Student: The target is annotated only as a group-specific protein, and the chain modelled here may be one domain of it. The binder is a nanobody of 124 residues.
Target sequence: MKFDDQRLLGVRLGSVLVTEENQYLVIKKKDHYALLNIHNLECTHVEVQLEHLEEMLREDFQESITEIIAPEHIKIVAKNVI
Starting nanobody: QVQLQESGGGLVQAGGSLRLSCAASGRTSDIKRMGWFRQAPGKEREFVAAIFWRTGSAYDADSVKGRFAISRDNAKNTVYLQMNSLKPEDTAVYYCAASEVIKDGNRHSYQYYWGQGTQVTVSS
What does the binding site look like?

Tutor: It centres on a target helix running through H52, E55, M56, E59 and D60 to F61, flanked by loop residues E21, N22, E42, T44 to V48 and E63. So it is rich in acids, with greasy patches at M56, F61, V46 and V48. Residue numbers simply count along each chain, not by an antibody scheme. The structures and every change in binding are computed, not measured, so whether any of these designs really binds is unknown.

Student: I would be grateful to learn whether the H to Y at position 108 variant, in CDR3, is expected to keep, gain or lose binding.

Tutor: Likely to lose binding, by the prediction, so the parent stays as it was. The parent's H108 lies against target F61. Y108 does too, and adds hydrogen bonds to E63 and to the backbone of F61. Nearby, binder Y110 loses its contact with F61 and N106 its contact with N22. The new bonds alone would suggest a gain, so the local contacts don't fully explain the loss.

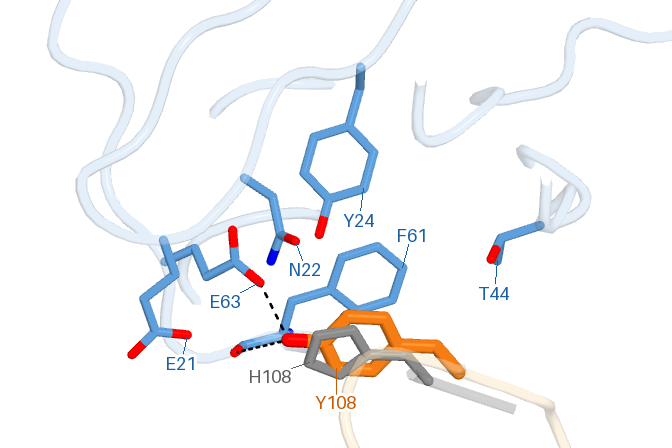
H to Y at position 108, with the old side chain gray, the new one orange and target residues including F61 and E63 blue. Each close-up shows one of several predicted models, with close polar atoms joined by dashes; only those that persist from model to model count as bonds in the text.

Student: What does the triple replacement F to H at position 52, S to H at position 57 and Y to I at position 110 do to binding?

Tutor: It is predicted to weaken binding greatly, and the parent stands. In the parent, F52 (CDR2) rests on E55, M56 and E59, S57 (CDR2) hydrogen-bonds to E55, and Y110 (CDR3) touches T44, D60 and F61 while hydrogen-bonding to D60. The triple variant has no reliable predicted placement. Losing an aromatic ring at both 52 and 110 may matter, but the three can't be separated.

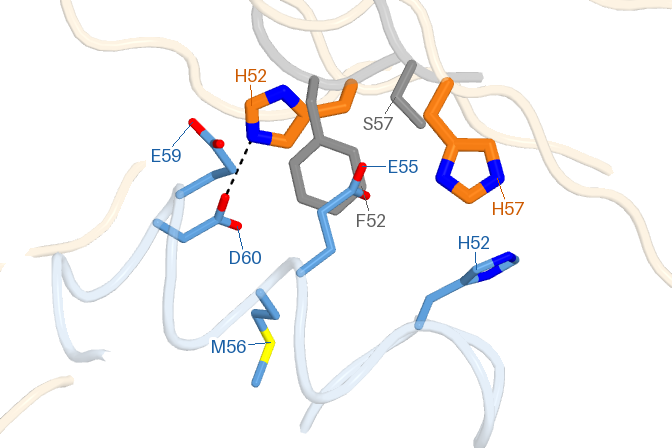
F to H at position 52 and S to H at position 57, near target residues H52, E55, M56, E59 and D60.

Student: True or false: K to N at position 32, in CDR1, strengthens binding to the target.

Tutor: False; binding is predicted to get weaker, and K32 remains in the parent. K32 sits against target D60. N32 hydrogen-bonds to that same acid, but it is neutral. The likely reason is the lost positive charge beside D60.

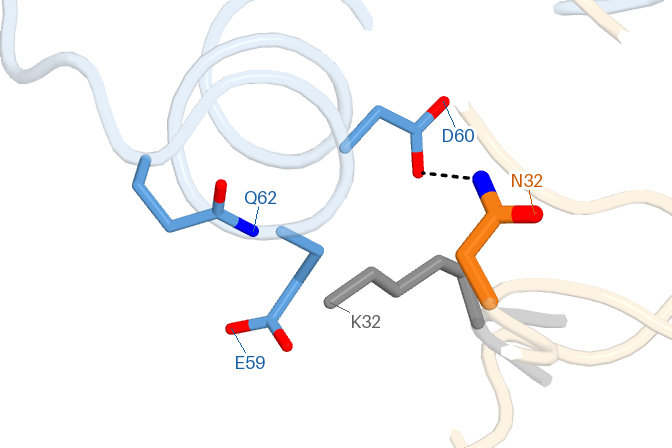
K to N at position 32, near target residues E59, D60 and Q62.

Student: Is Y to F at position 110 likely to strengthen binding?

Tutor: No, the prediction is that it weakens it, so the parent keeps Y110. F110 still covers T44, D60 and F61, but without a hydroxyl it loses the hydrogen bond to D60. That lost bond is the probable cause.

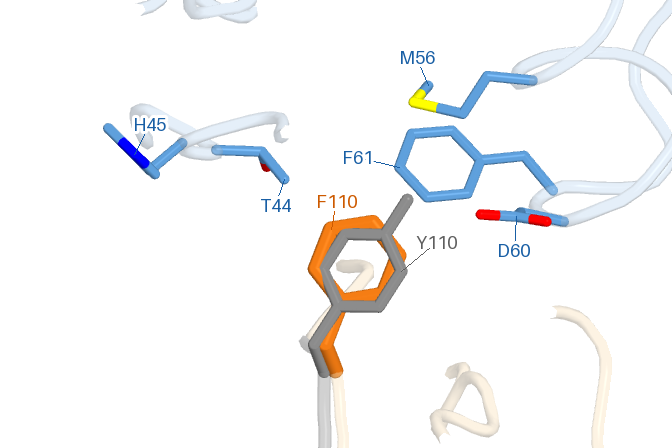
Y to F at position 110, near target residues T44, H45, M56, D60 and F61.

Student: Could you give me your best estimate of whether N to Q at position 106, in CDR3, strengthens, weakens or preserves binding?

Tutor: It preserves it, by the computed estimate, and the parent is unchanged. N106 touches target N22, whereas Q106 hydrogen-bonds to the backbone of E21 instead. Both side chains are polar and uncharged, so one modest contact seems to be traded for another.

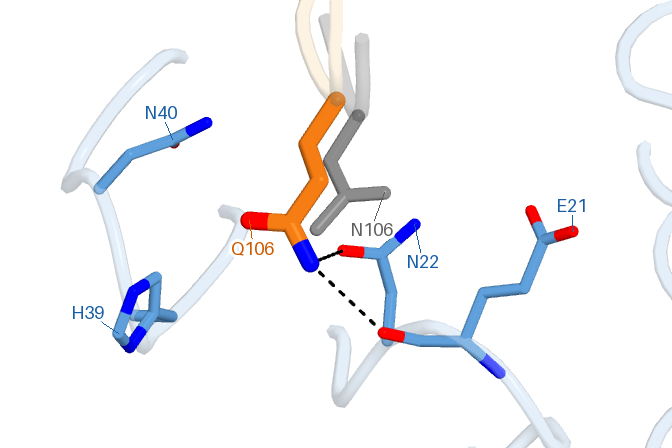
N to Q at position 106, near target residues E21, N22, H39 and N40.

Student: Can I order F to L at position 52, N to R at position 106 and Y to H at position 110 together without worrying about losing binding?

Tutor: No, binding is predicted to drop sharply, and the parent stays. F52 had covered E55, M56 and E59, N106 had touched N22, and Y110 had held D60. No trustworthy placement emerges for the variant, so there are no new contacts to compare. Leucine is greasy but lacks the aromatic ring, which may hurt; the blame can't be divided among the three.

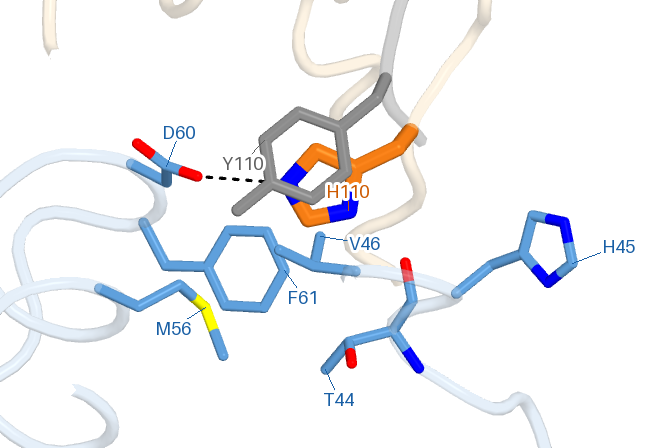
Y to H at position 110, near target residues including T44, D60 and F61.

Student: I would be grateful to learn whether the H to F at position 108 variant is expected to keep, gain or lose binding.

Tutor: It is predicted to lose binding, so H108 stays in the parent. F108 still lies on F61, as H108 did, but elsewhere binder K103 loses its salt bridge with E21 and N106 its contact with N22. Y failed to help here as well, so an aromatic ring on F61 is evidently not enough. Histidine's polarity and possible positive charge near E63 may suit this spot.

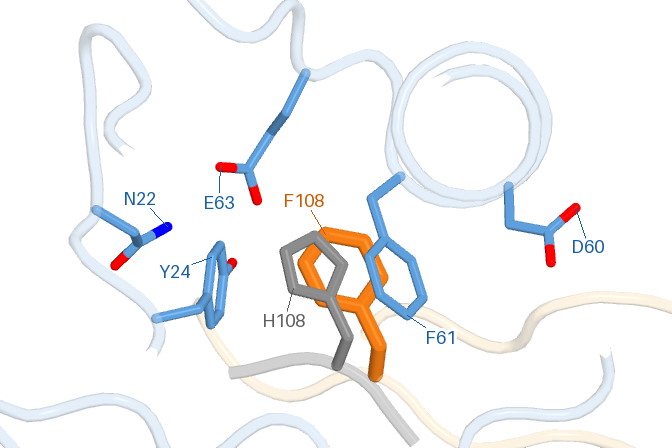
H to F at position 108, near target residues N22, Y24, D60, F61 and E63.

Student: What do F to H at position 52, V to I at position 101 and N to E at position 106 do to binding as a set?

Tutor: They are predicted to weaken it greatly, and the parent is kept. Before the change, F52 covers E55, M56 and E59, V101 (CDR3) touches D60 and F61, and N106 touches N22. The variant can't be placed with confidence. E106 would bring a negative charge to an already acidic site, a plausible contributor, though nothing here isolates it.

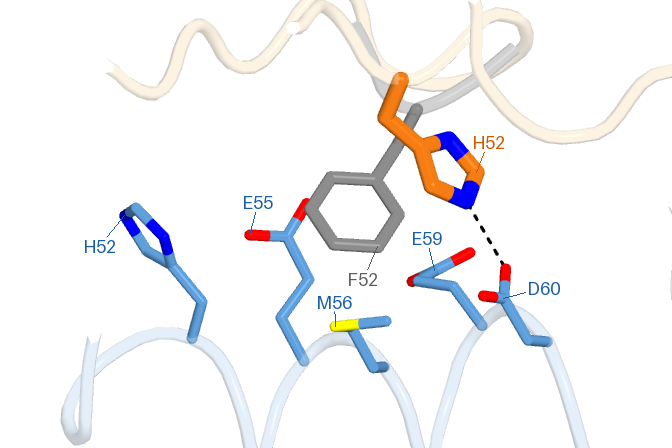
F to H at position 52, near target residues H52, E55, M56, E59 and D60.

Student: True or false: T to G at position 55, N to G at position 106 and H to Y at position 108 together strengthen binding.

Tutor: False; binding is predicted to get much weaker, and the parent holds. T55 (CDR2) had hydrogen-bonded to E55 and touched E59, but G55 only grazes them. G106 merely skims N40 and E42. Y108 still meets F61 and bonds to E63. Glycine has no side chain to offer, which may explain why this looks worse than H to Y at 108 alone, but the two glycines can't be told apart.

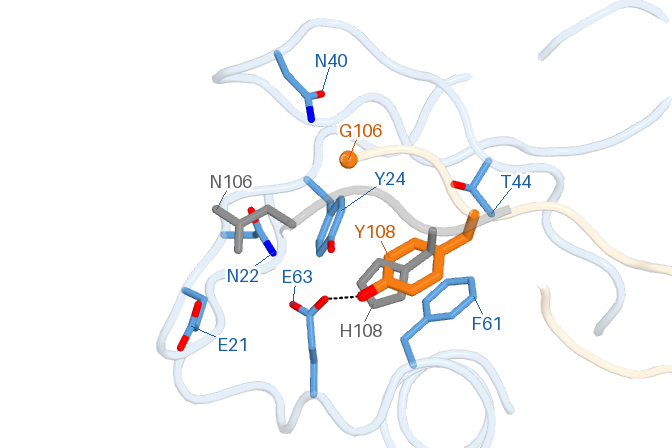
H to Y at position 108 and N to G at position 106, near target residues including N22, N40, F61 and E63.

Student: Is R to H at position 33, in CDR1, likely to strengthen binding?

Tutor: Yes, the prediction says it is likely to, and this variant becomes the new parent. R33 made a salt bridge with target D60. H33 hydrogen-bonds to D60 and also lies against it, while binder F52 gains contact with H52. The gain comes despite K103 losing its salt bridge with E21. Perhaps a flatter, aromatic yet polar side chain simply suits this spot better.

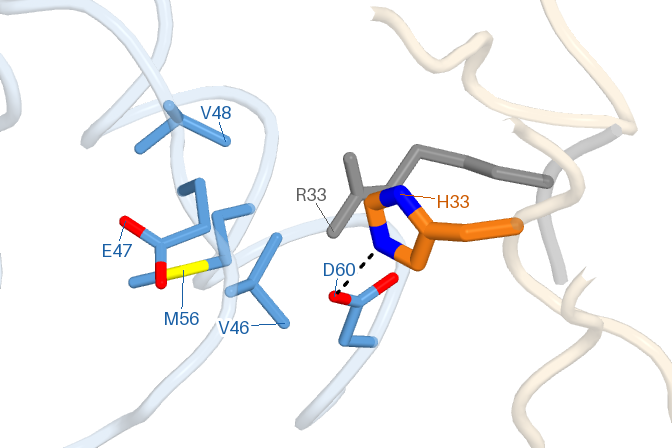
R to H at position 33, near target residues V46, E47, V48, M56 and D60.

Student: Could you estimate whether Y to N at position 112, in CDR3, strengthens, weakens or preserves binding to the target?

Tutor: It preserves it, as far as the prediction can tell, and the parent, now with H33, is unchanged. Y112 touches target H45, while N112 makes no lasting contact. K103 recovers its salt bridge with E21, which may offset the loss.

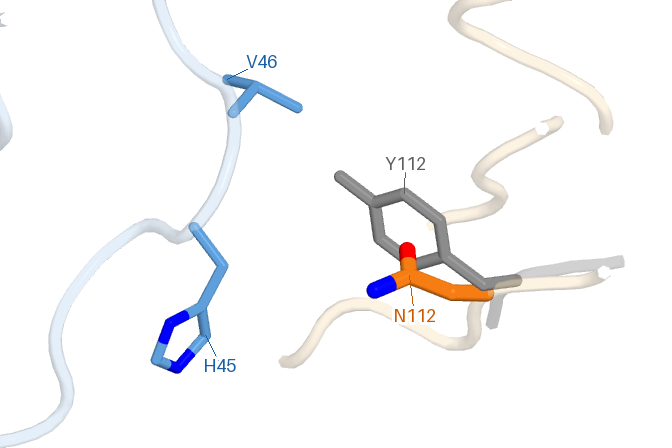
Y to N at position 112, near target residues H45 and V46.

Student: Can I order A to H at position 58, R to K at position 107 and Y to H at position 112 together without worrying about losing binding?

Tutor: Yes, binding is predicted to improve, and all three pass into the new parent alongside H33. K107 (CDR3) keeps R107's salt bridge with E42, and H112 still rests on H45 as Y112 did. In CDR2, H58 only grazes H52, much like A58, though neighbouring Y59 now touches that residue. The contacts barely change, so they don't show which replacement helps.

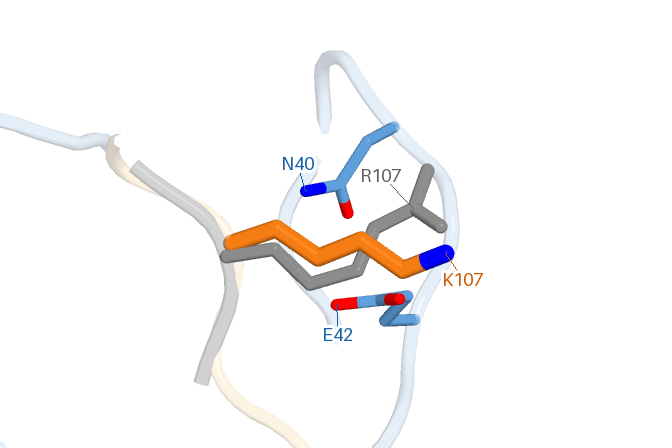
R to K at position 107, near target residues N40 and E42.

Student: I would be grateful to learn whether Y to F at position 110, tried in this new parent, is expected to keep, gain or lose binding.

Tutor: Likely to lose it, according to the prediction, so Y110 stays. Here Y110 touches T44, H45, V46, D60 and F61 and hydrogen-bonds to D60. F110 keeps T44, H45 and F61 but loses the bond. The same replacement looked worse in the starting design, which supports a role for the hydroxyl.

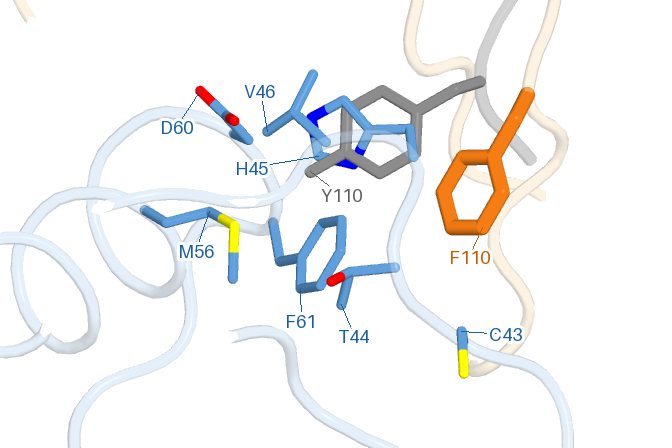
Y to F at position 110 in the later parent, near target residues including T44, H45, V46, D60 and F61.

Student: What does F to Y at position 52 do to binding?

Tutor: It is predicted to weaken it greatly, and the parent keeps F52. F52 spans V48, H52, E55, M56 and E59, whereas Y52 retains only E55, M56 and E59. The added hydroxyl probably sits poorly in a spot that favors a purely greasy ring.

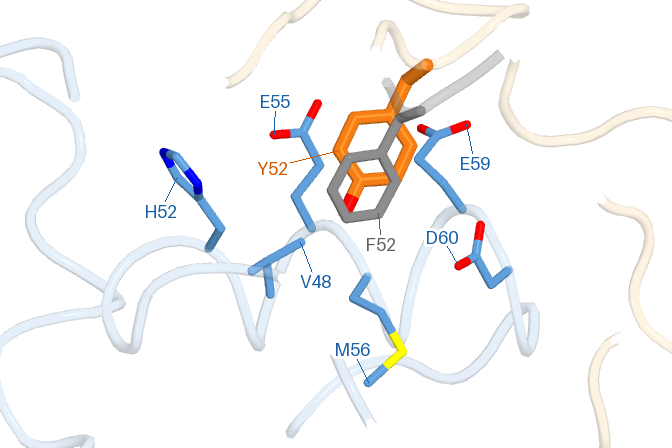
F to Y at position 52, near target residues V48, H52, E55, M56, E59 and D60.

Student: True or false: V to T at position 101 strengthens binding.

Tutor: False; a much weaker binder is predicted, and V101 stays in the parent. T101 touches the same D60 and F61 as V101, so the contacts don't explain the size of the drop. Threonine is similar in size but more polar, which may cost something against F61.

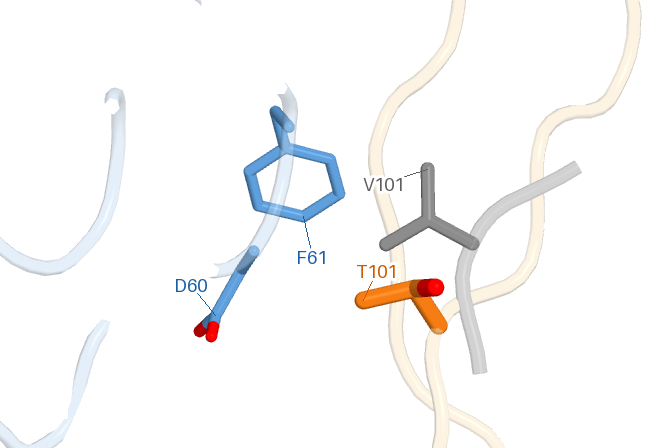
V to T at position 101, near target residues D60 and F61.

Student: Is the set K to P at position 32, R to T at position 54 and S to T at position 99 likely to strengthen binding?

Tutor: No, it is predicted to weaken it greatly, and the parent stands. K32 sits against D60, and R54 (CDR2) forms a salt bridge with E59, although like-charged R58 is close by. S99 (CDR3) only grazes V46. The variant has no dependable placement. Removing two positive charges from an acidic site is a likely factor, but the shares are unknown.

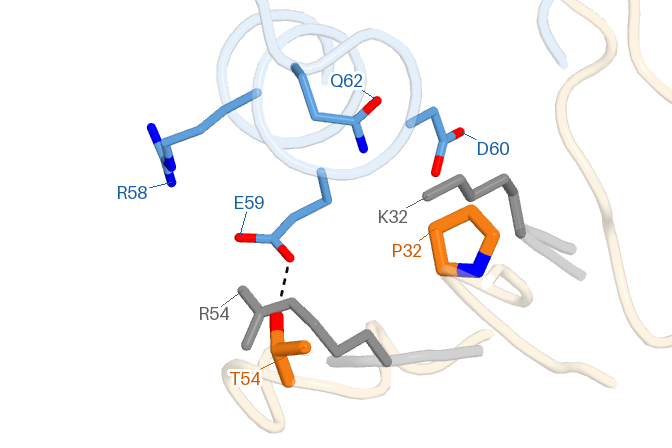
K to P at position 32 and R to T at position 54, near target residues R58, E59, D60 and Q62.

Student: Could you give me your best estimate for H to R at position 33, H to A at position 58 and H to Y at position 108 together?

Tutor: The set weakens binding, by the computed estimate, so the parent is kept. H33 touches V46 and D60 and hydrogen-bonds to D60; R33 instead forms salt bridges with E47 and D60. A58 grazes H52 just as H58 did. Y108 stays on F61 but loses H108's hydrogen bond to E63. Binder F37, F47 and Y59 also lose contact with E47. Extra salt bridges evidently don't make up for the rest, though no single replacement can be blamed.

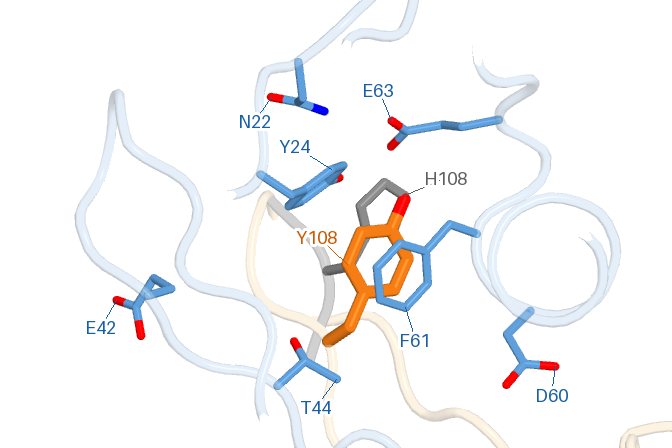
H to Y at position 108 in the later parent, near target residues including T44, F61 and E63.

Student: So which design is the overall best?

Tutor: The parent carrying H33, H58, K107 and H112, predicted to bind far better than the start.
Overall best sequence: QVQLQESGGGLVQAGGSLRLSCAASGRTSDIKHMGWFRQAPGKEREFVAAIFWRTGSHYDADSVKGRFAISRDNAKNTVYLQMNSLKPEDTAVYYCAASEVIKDGNKHSYQHYWGQGTQVTVSS

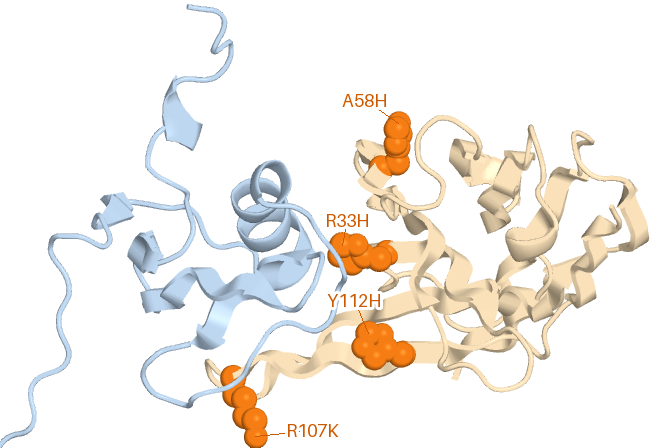
The whole final complex, target pale blue and binder pale orange, with the side chains that differ from the start as orange spheres.

Student: What does this target want from a binder?

Tutor: The predictions favor greasy contacts framed by positive and hydrogen-bonding groups. At 52, keep phenylalanine over the target helix: tyrosine alone looks much worse, and sets containing histidine or leucine fared badly too. At 110, keep tyrosine, for both its ring and its bond to D60. At 101, keep valine; threonine looks costly.

At 33, histidine is favored over arginine beside D60. At 108, histidine is favored over tyrosine or phenylalanine, for reasons only partly clear. K32 earns its place near D60, and a positive residue at 107 can pair with E42, where lysine is at least compatible with the best design. R54 with E59, and T55 and S57 with E55, look useful, but were only changed in company.

Positions 106 and 112 appear more forgiving, as glutamine and asparagine respectively were tolerated there. What to avoid is stripping positive charge from this acidic surface, adding polarity at 52 or 101, and trusting a new hydrogen bond to guarantee a gain.